Student: The target is NAD(P)H-dependent oxidoreductase subunit E from Bacillota, possibly just one domain of it.

Target sequence: MMNNYSDKMVDHVCSKHSYDSVNLLPILQELQEESTGNYISEFTAREVAKTLGITESRVYDVVTYFSALSSEPRGENIIQICNSTTCNINSNRDLIAWFENALGIEMGETTPDQKFSLIYTHCIGACDLSPAVRINHDVYGNLTEEQVNELVQARRNEHATSKVY

Starting minibinder, 84 residues: SREEVRELVERFKEKVREAVKEGDDERLKEIAEEFSELFSRALGISKYMGKYLVYETLFLIKKLGAENVEEVLAYFDYQVKKLQ

Here is the predicted structure of the unmutated complex.
């Protein structure tokens, strides 16, 4: 796998968190967000393990079980919908279909322009939020199809040519 | 205010530590319900985001086990900082 981050940047981020492995999750999230492709590469995982003095297995376990972290390239906007059938199966099917239609991709895929990924996430047990979607650090509930289309359009236009700074 | 949010974070973390130490799952749920609203107001975020933030902490404690509570609370603190 191609290196998407330098070993000096791994050391820099780890140093910001005092090289303390209690901060493994914040360290990985910061590295992912600053990386090319928005993911944790094998190189990055090995360097974090080395720098913090923990096993590579520990780092990979964390990347694997937190849906907000990824070992594969992801779009700028990571759209996460609950995979649980416990709370509301039918509402989640509609929500997934609406995002698939709005994005032109299927669940599990990334748009060709690398702006969006659509993935499942673990249910946190808050059933009254269903149907809910997380987009990066924002959480939305009780969306209509029109609202889904508006969210996608707004995120597509974040770098609209009319914005000047 | 940042000071108000910081105080709230420390209160939440201490209450969670106490409940986890005692194995008191009912207390954890009470804490989550109370603090979801408090964080929504203090951070100026939606009720969905406030609840997600706090209930994700409970999910992670269950997933990682009580011996890893400090790792989970460090993650929570980081998430709050990102929202400020």
């Amino acid at each position: 796998m191609m290196n998407n981050y330098s070993d000096k940047m791994v050391d820099h981020v780890c140093s910001k968190h005092s090289y303390d492995s209690v901060n493994l999750l914040p360290i990985l999230q910061e590295l992912q967000e600053e990386s090319t492709g928005n993911y944790i590469s094998e190189f990055t995982a090995r360097e974090v393990a080395k720098t913090l003095g923990i096993t590579e297995s520990r780092v990979y376990d964390v990347v694997t079980y937190f849906s907000a972290l990824s070992s594969e390239p992801r779009g700028e906007n990571i759209i996460q919908i609950c995979n649980s059938t416990t709370c509301n199966i039918n509402s989640n099917r509609d929500l997934i279909a609406w995002f698939e239609n709005a994005l032109g991709i299927e669940m599990g895929e990334t748009t060709p322009d690398q702006k969006f990924s659509l993935i499942y996430t673990h249910c946190i047990g808050a059933c009254d939020l269903s149907p809910a979607v997380r987009i990066n650090h924002d959480v939305y509930g009780n969306l209509t199809e029109e609202q889904v289309n508006e969210l996608v359009q707004a995120r597509r236009n974040e770098h609209a040519t009319s914005k000047v700074y | 205010s940042r000071e108000e949010v910081r105080e709230l974070v420390e209160r939440f973390k201490e209450k969670v530590r106490e409940a986890v130490k005692e194995g008191d799952d009912e207390r954890l749920k009470e804490i989550a319900e109370e603090f979801s609203e408090l964080f929504s107001r203090a951070l100026g975020i939606s009720k969905y985001m406030g609840k997600y933030l706090v209930y994700e902490t409970l999910f992670l404690i269950k997933k990682l086990g009580a011996e890893n509570v400090e790792e989970v609370l460090a993650y929570f603190d980081y998430q709050v900082k990102k929202l400020q």

How does this design sit?

Tutor: All structures and outcomes here are computed, not measured, and real binding may differ. Binder helix 3 lies across target I124, A126, L129 and V139, with salt bridges from K51 to target D128 and E56 to target R134. Helix 4 covers target V22, L25 and P26, while its E71 and K82 pair with target R58 and E33.

Student: Substitutions refer to the binder. K51 touches target A126 and L129 besides pairing with D128. Could K51E boost binding?

Tutor: No, predicted binding falls, and no reliable pose emerges. The reversed charge probably turns attraction to D128 into repulsion. The starting design remains the running best.

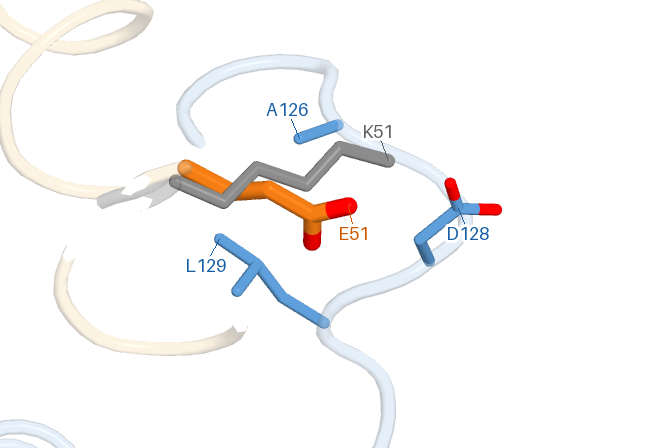
K51E beside target A126, D128 and L129, with the old side chain gray, the new one orange and target residues blue. Only one of the repeated predictions is pictured each time, with dashes for its possible hydrogen bonds; some don't hold up in repeat predictions, and the text doesn't count them.

Student: M49 touches target V139, and Y52 meets I124, R134 and V139. Would M49Q+Y52W tighten or loosen the grip?

Tutor: Tighten it, by prediction, so both carry forward. Q49 keeps V139 and hydrogen-bonds to the backbone of target H137 and V139. W52 adds target T121 and A132. The amide's bonds and the broader ring may both help, but their shares are unresolved.

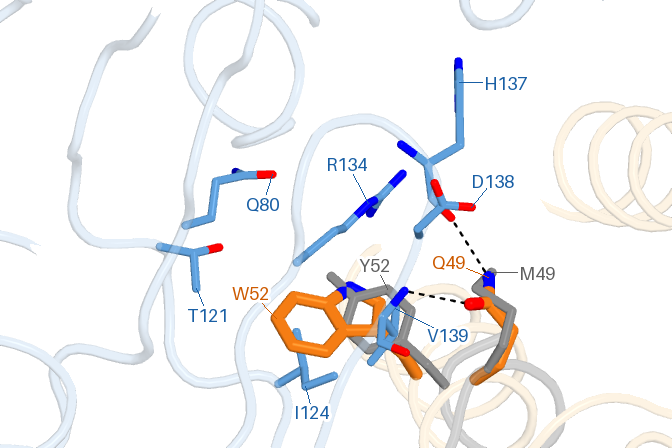
M49Q+Y52W with target T121, I124, R134, H137 and V139.

Student: Q49 has those backbone bonds, and F59 rests on target H122, C123 and I124. Is binding enhanced by Q49Y+F59N?

Tutor: No, it is predicted to be greatly diminished, with no dependable placement. Losing the amide at 49, the nonpolar ring at 59, or both could be responsible.

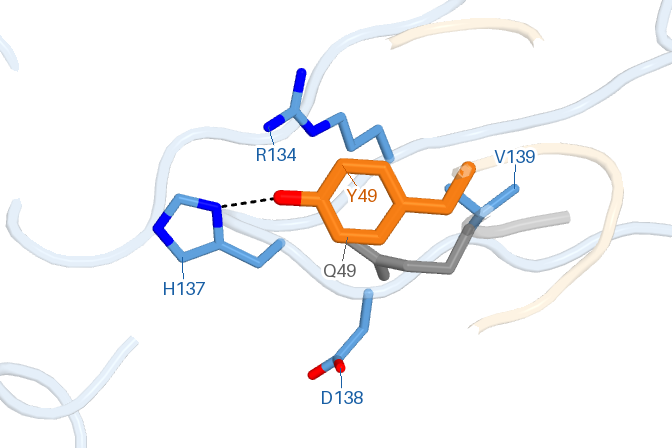
Q49Y near target R134, H137, D138 and V139.

Student: Y75 contacts target L25, P26 and F66. Does Q49F+Y75F, also replacing the backbone-bonding glutamine, bind more strongly than the running best?

Tutor: No, modelled binding weakens sharply. F49 touches target H137 without hydrogen bonds, while F75 keeps its partners and adds Q29. Binder Y48 shifts its contacts toward target D128, and K51 loses its salt bridge. This points toward position 49, though neither substitution is isolated.

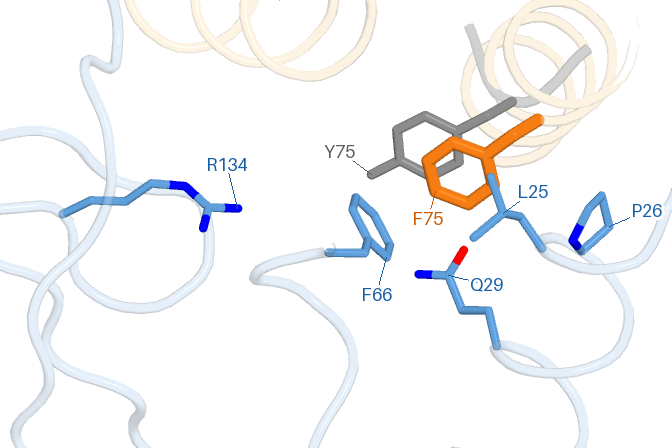
Y75F among target L25, P26, Q29 and F66.

Student: Q79 only grazes target Q29, R134 and H137. Is Q79L beneficial, detrimental or neutral?

Tutor: Neutral in the prediction, and it is not kept. L79 just brushes H137, and binder K51 picks up target A126. Position 79 seems too peripheral for this swap to matter.

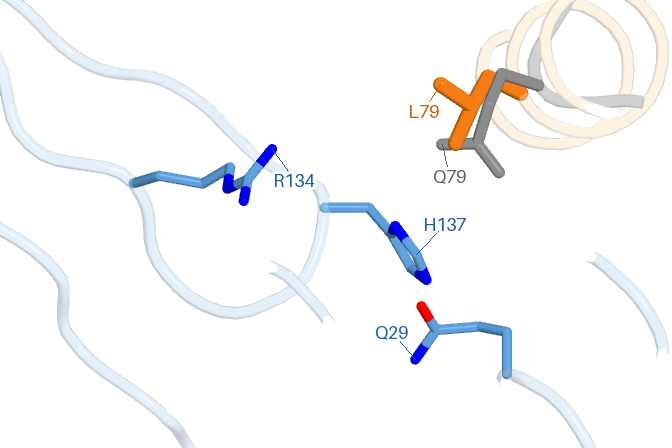
Q79L near target Q29, R134 and H137.

Student: W52 nestles against target T121, I124, A132, R134 and V139, while binder loop residue N68 hardly reaches target R58. What is expected of W52E+N68D?

Tutor: Binding is likely much impaired relative to the running best, and the pose is uncertain. I suspect the loss of the large ring, though this pair cannot establish that.

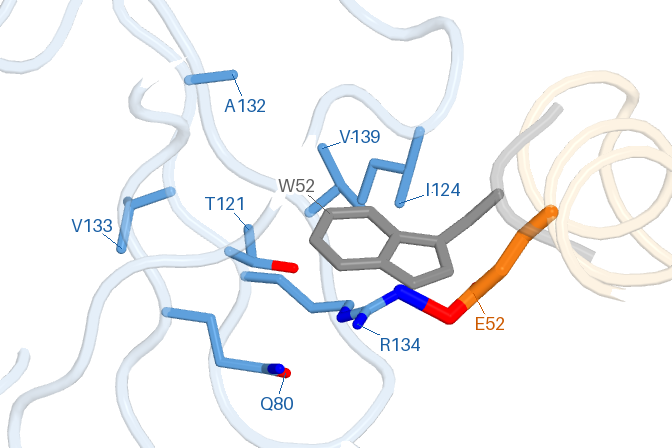
W52E amid target T121, I124, A132, R134 and V139.

Student: Could W52Q, replacing that same ring with an uncharged amide, boost binding?

Tutor: No, it is expected to reduce binding severely. No convincing pose is found even without added charge, suggesting that this site needs bulk and nonpolar surface.

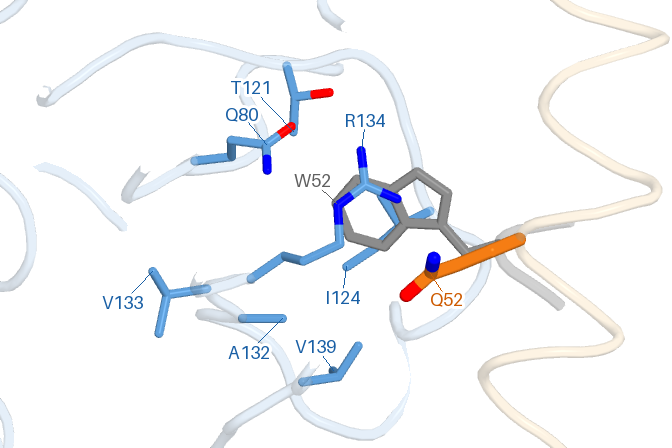
W52Q with target T121, I124, A132, R134 and V139.

Student: Y55 lies on target I124 and A126, and E56 touches F66 and pairs with R134. Would Y55E+E56R tighten or loosen the grip?

Tutor: Loosen it greatly, by prediction, leaving no trustworthy pose. R56 might repel target R134, while E55 gives up aromatic packing. Either could be costly.

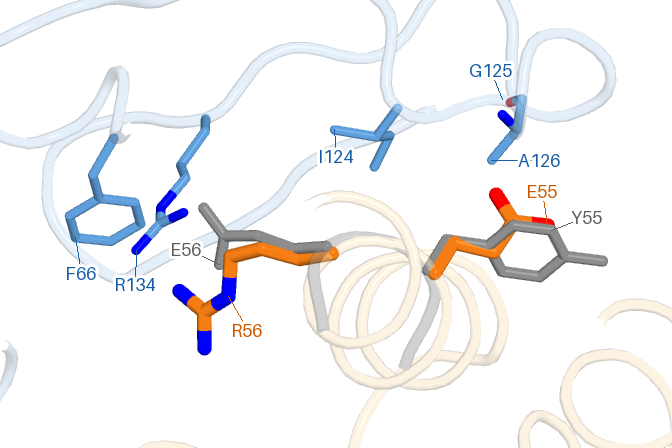
Y55E+E56R laid onto the earlier design's pose, with target F66, I124, A126 and R134.

Student: Back to the tryptophan against target I124 and its neighbours: is binding enhanced by W52E alone?

Tutor: No, computed binding is greatly diminished, again without a settled pose. So W52E is damaging without N68D, probably through the same lost packing as W52Q.

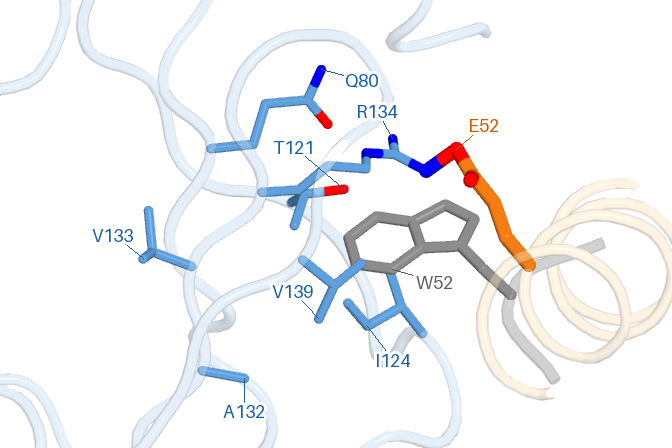
W52E beside target I124, A132, V133 and R134.

Student: Q49 bonds to the target backbone at V139, a residue W52 also touches. Does Q49E+W52E bring stronger binding?

Tutor: No, predicted binding weakens greatly, and the placement is unclear. Glutamate's side chain cannot donate hydrogen bonds as glutamine's does, but W52E alone could account for the result.

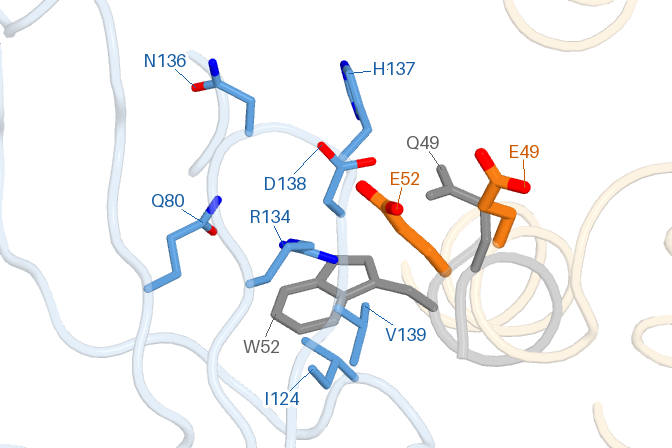
Q49E+W52E with target I124, R134, H137 and V139.

Student: W52 and Y55 share target I124, and Y55 also covers A126. Which label fits W52F+Y55R: beneficial, detrimental or neutral?

Tutor: Detrimental, as modelled. F52 holds target I124, R134 and V139 but misses T121 and A132. R55 trades packing for a salt bridge to target D128, which apparently does not repay the pair's lost surface.

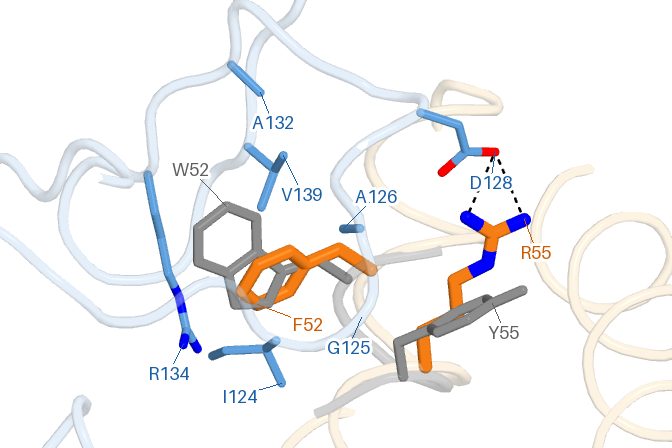
W52F+Y55R with target I124, A126, D128, A132 and R134.

Student: A74 sits against target V22. How should A74K compare with the running best?

Tutor: Its expected binding is impaired. K74 still touches V22, and binder L64 gains target Y65, so the contacts do not explain the decline.

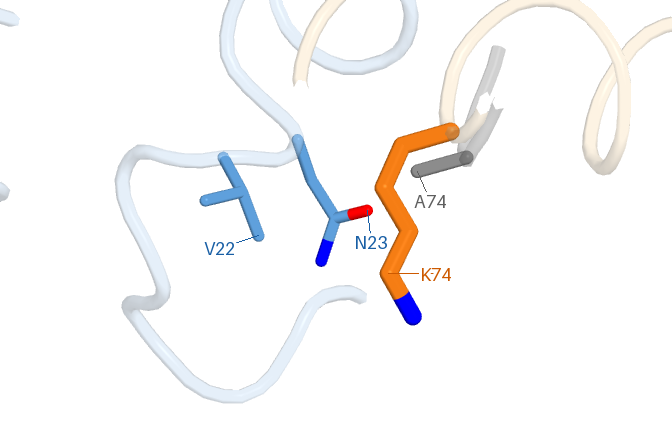
A74K beside target V22 and N23.

Student: Y78 leans on target H17 and P26. Could Y78W boost binding?

Tutor: Yes, predicted binding rises, and this candidate becomes the running best. W78 leaves H17, keeps P26 and adds target Q29, E30 and H137, hydrogen-bonding to E30. Binder W52 also gains target V133. The indole probably suits this partly polar patch by combining a wide face with an NH donor.

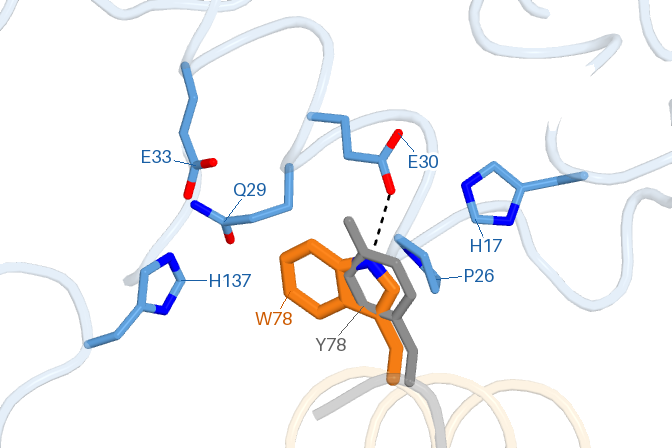
Y78W among target H17, P26, Q29, E30 and H137.

Student: E56 pairs with target R134, and Y75 covers L25, P26 and F66. Would E56Y+Y75V tighten or loosen the grip?

Tutor: Loosen it, the prediction says. Y56 touches target I124 but forms no salt bridge, V75 falls short of F66, and W52 loses target T121, A132 and V133. Lost charge pairing and thinner packing may both contribute.

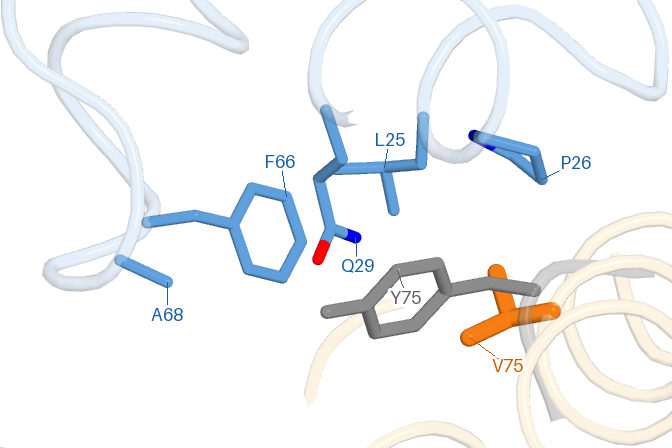
Y75V with target L25, P26, Q29 and F66.

Student: Y55 now spans target I124, G125 and A126, and F59 meets H122 and I124. Is binding enhanced by Y55H+F59L?

Tutor: No, it is predicted to be essentially unaltered, and the pair is not retained. H55 keeps I124 and A126, L59 keeps I124, and binder K63 moves from target Y65 to H122. These smaller side chains may cover I124 well enough.

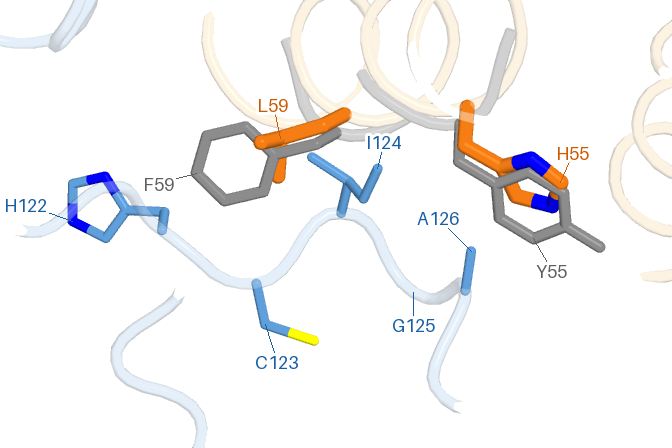
Y55H+F59L along target H122, I124, G125 and A126.

Student: Q49 bonds to the backbone of target H137 and V139, and K82 touches H137. Does Q49N+K82E bind more strongly than the running best?

Tutor: No, modelled binding weakens. The shorter N49 bonds only to V139, E82 has no stable contact, and binder F59 loses target I124. Reduced reach at 49 or reversed charge at 82 could be the cause.

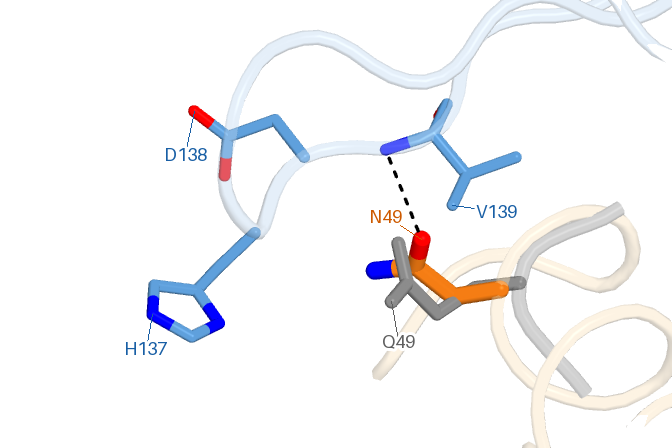
Q49N beside target H137, D138 and V139.

Student: Y48 rests on target L129 and G141, while N68 has no lasting contact. Is Y48K+N68H beneficial, detrimental or neutral?

Tutor: Beneficial, by prediction, and both are kept. K48 preserves that packing and hydrogen-bonds to the backbone of target L129 and P131, while H68 settles against target R58. Lysine can pack with its carbon chain while its tip reaches carbonyls, which may help, but neither substitution earns sole credit.

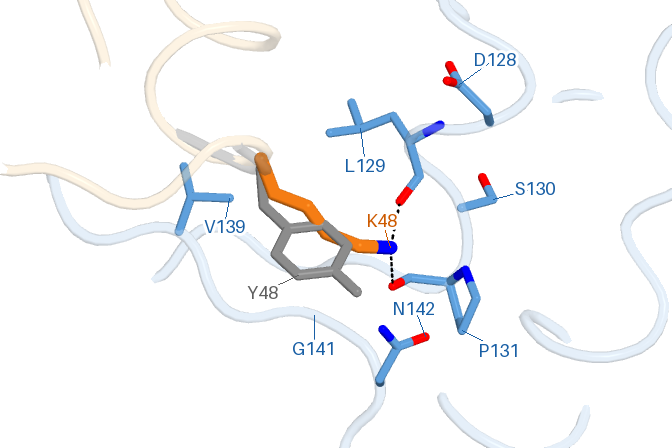
Y48K near target D128, L129, P131 and G141.

Student: Which design is best overall?

Tutor: The one carrying Y48K+M49Q+Y52W+N68H+Y78W. It is predicted to bind far better than the start, with a confidently modelled interface.

Final sequence: SREEVRELVERFKEKVREAVKEGDDERLKEIAEEFSELFSRALGISKKQGKWLVYETLFLIKKLGAEHVEEVLAYFDWQVKKLQ

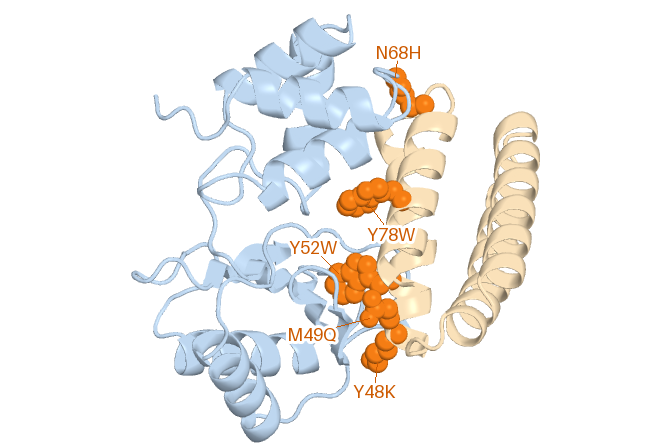
The final complex, with the target pale blue, the binder pale orange and side chains that differ from the start as orange spheres.

Student: What does this target want from a binder?

Tutor: The predictions favor tryptophan at binder position 52, against target I124, A132 and V139, and at 78, against P26 and E30. They favor donors long enough to reach the target backbone, K48 and Q49, with H68 beside target R58, although each arrived in a pair.

They also favor keeping the salt bridges from binder K51, E56, E71 and K82 to target D128, R134, R58 and E33, respectively, though only K51 is changed alone and E71 never is. Positions 55 and 59 should cover target I124, with histidine and leucine tolerated together, and Y75 supplies a ring that reaches target F66.

They argue against glutamate or glutamine at 52, glutamate at 51 and lysine at 74. With less certainty, since the evidence comes from pairs, they also discourage replacing Q49 or E56, or putting a charged side chain at 55.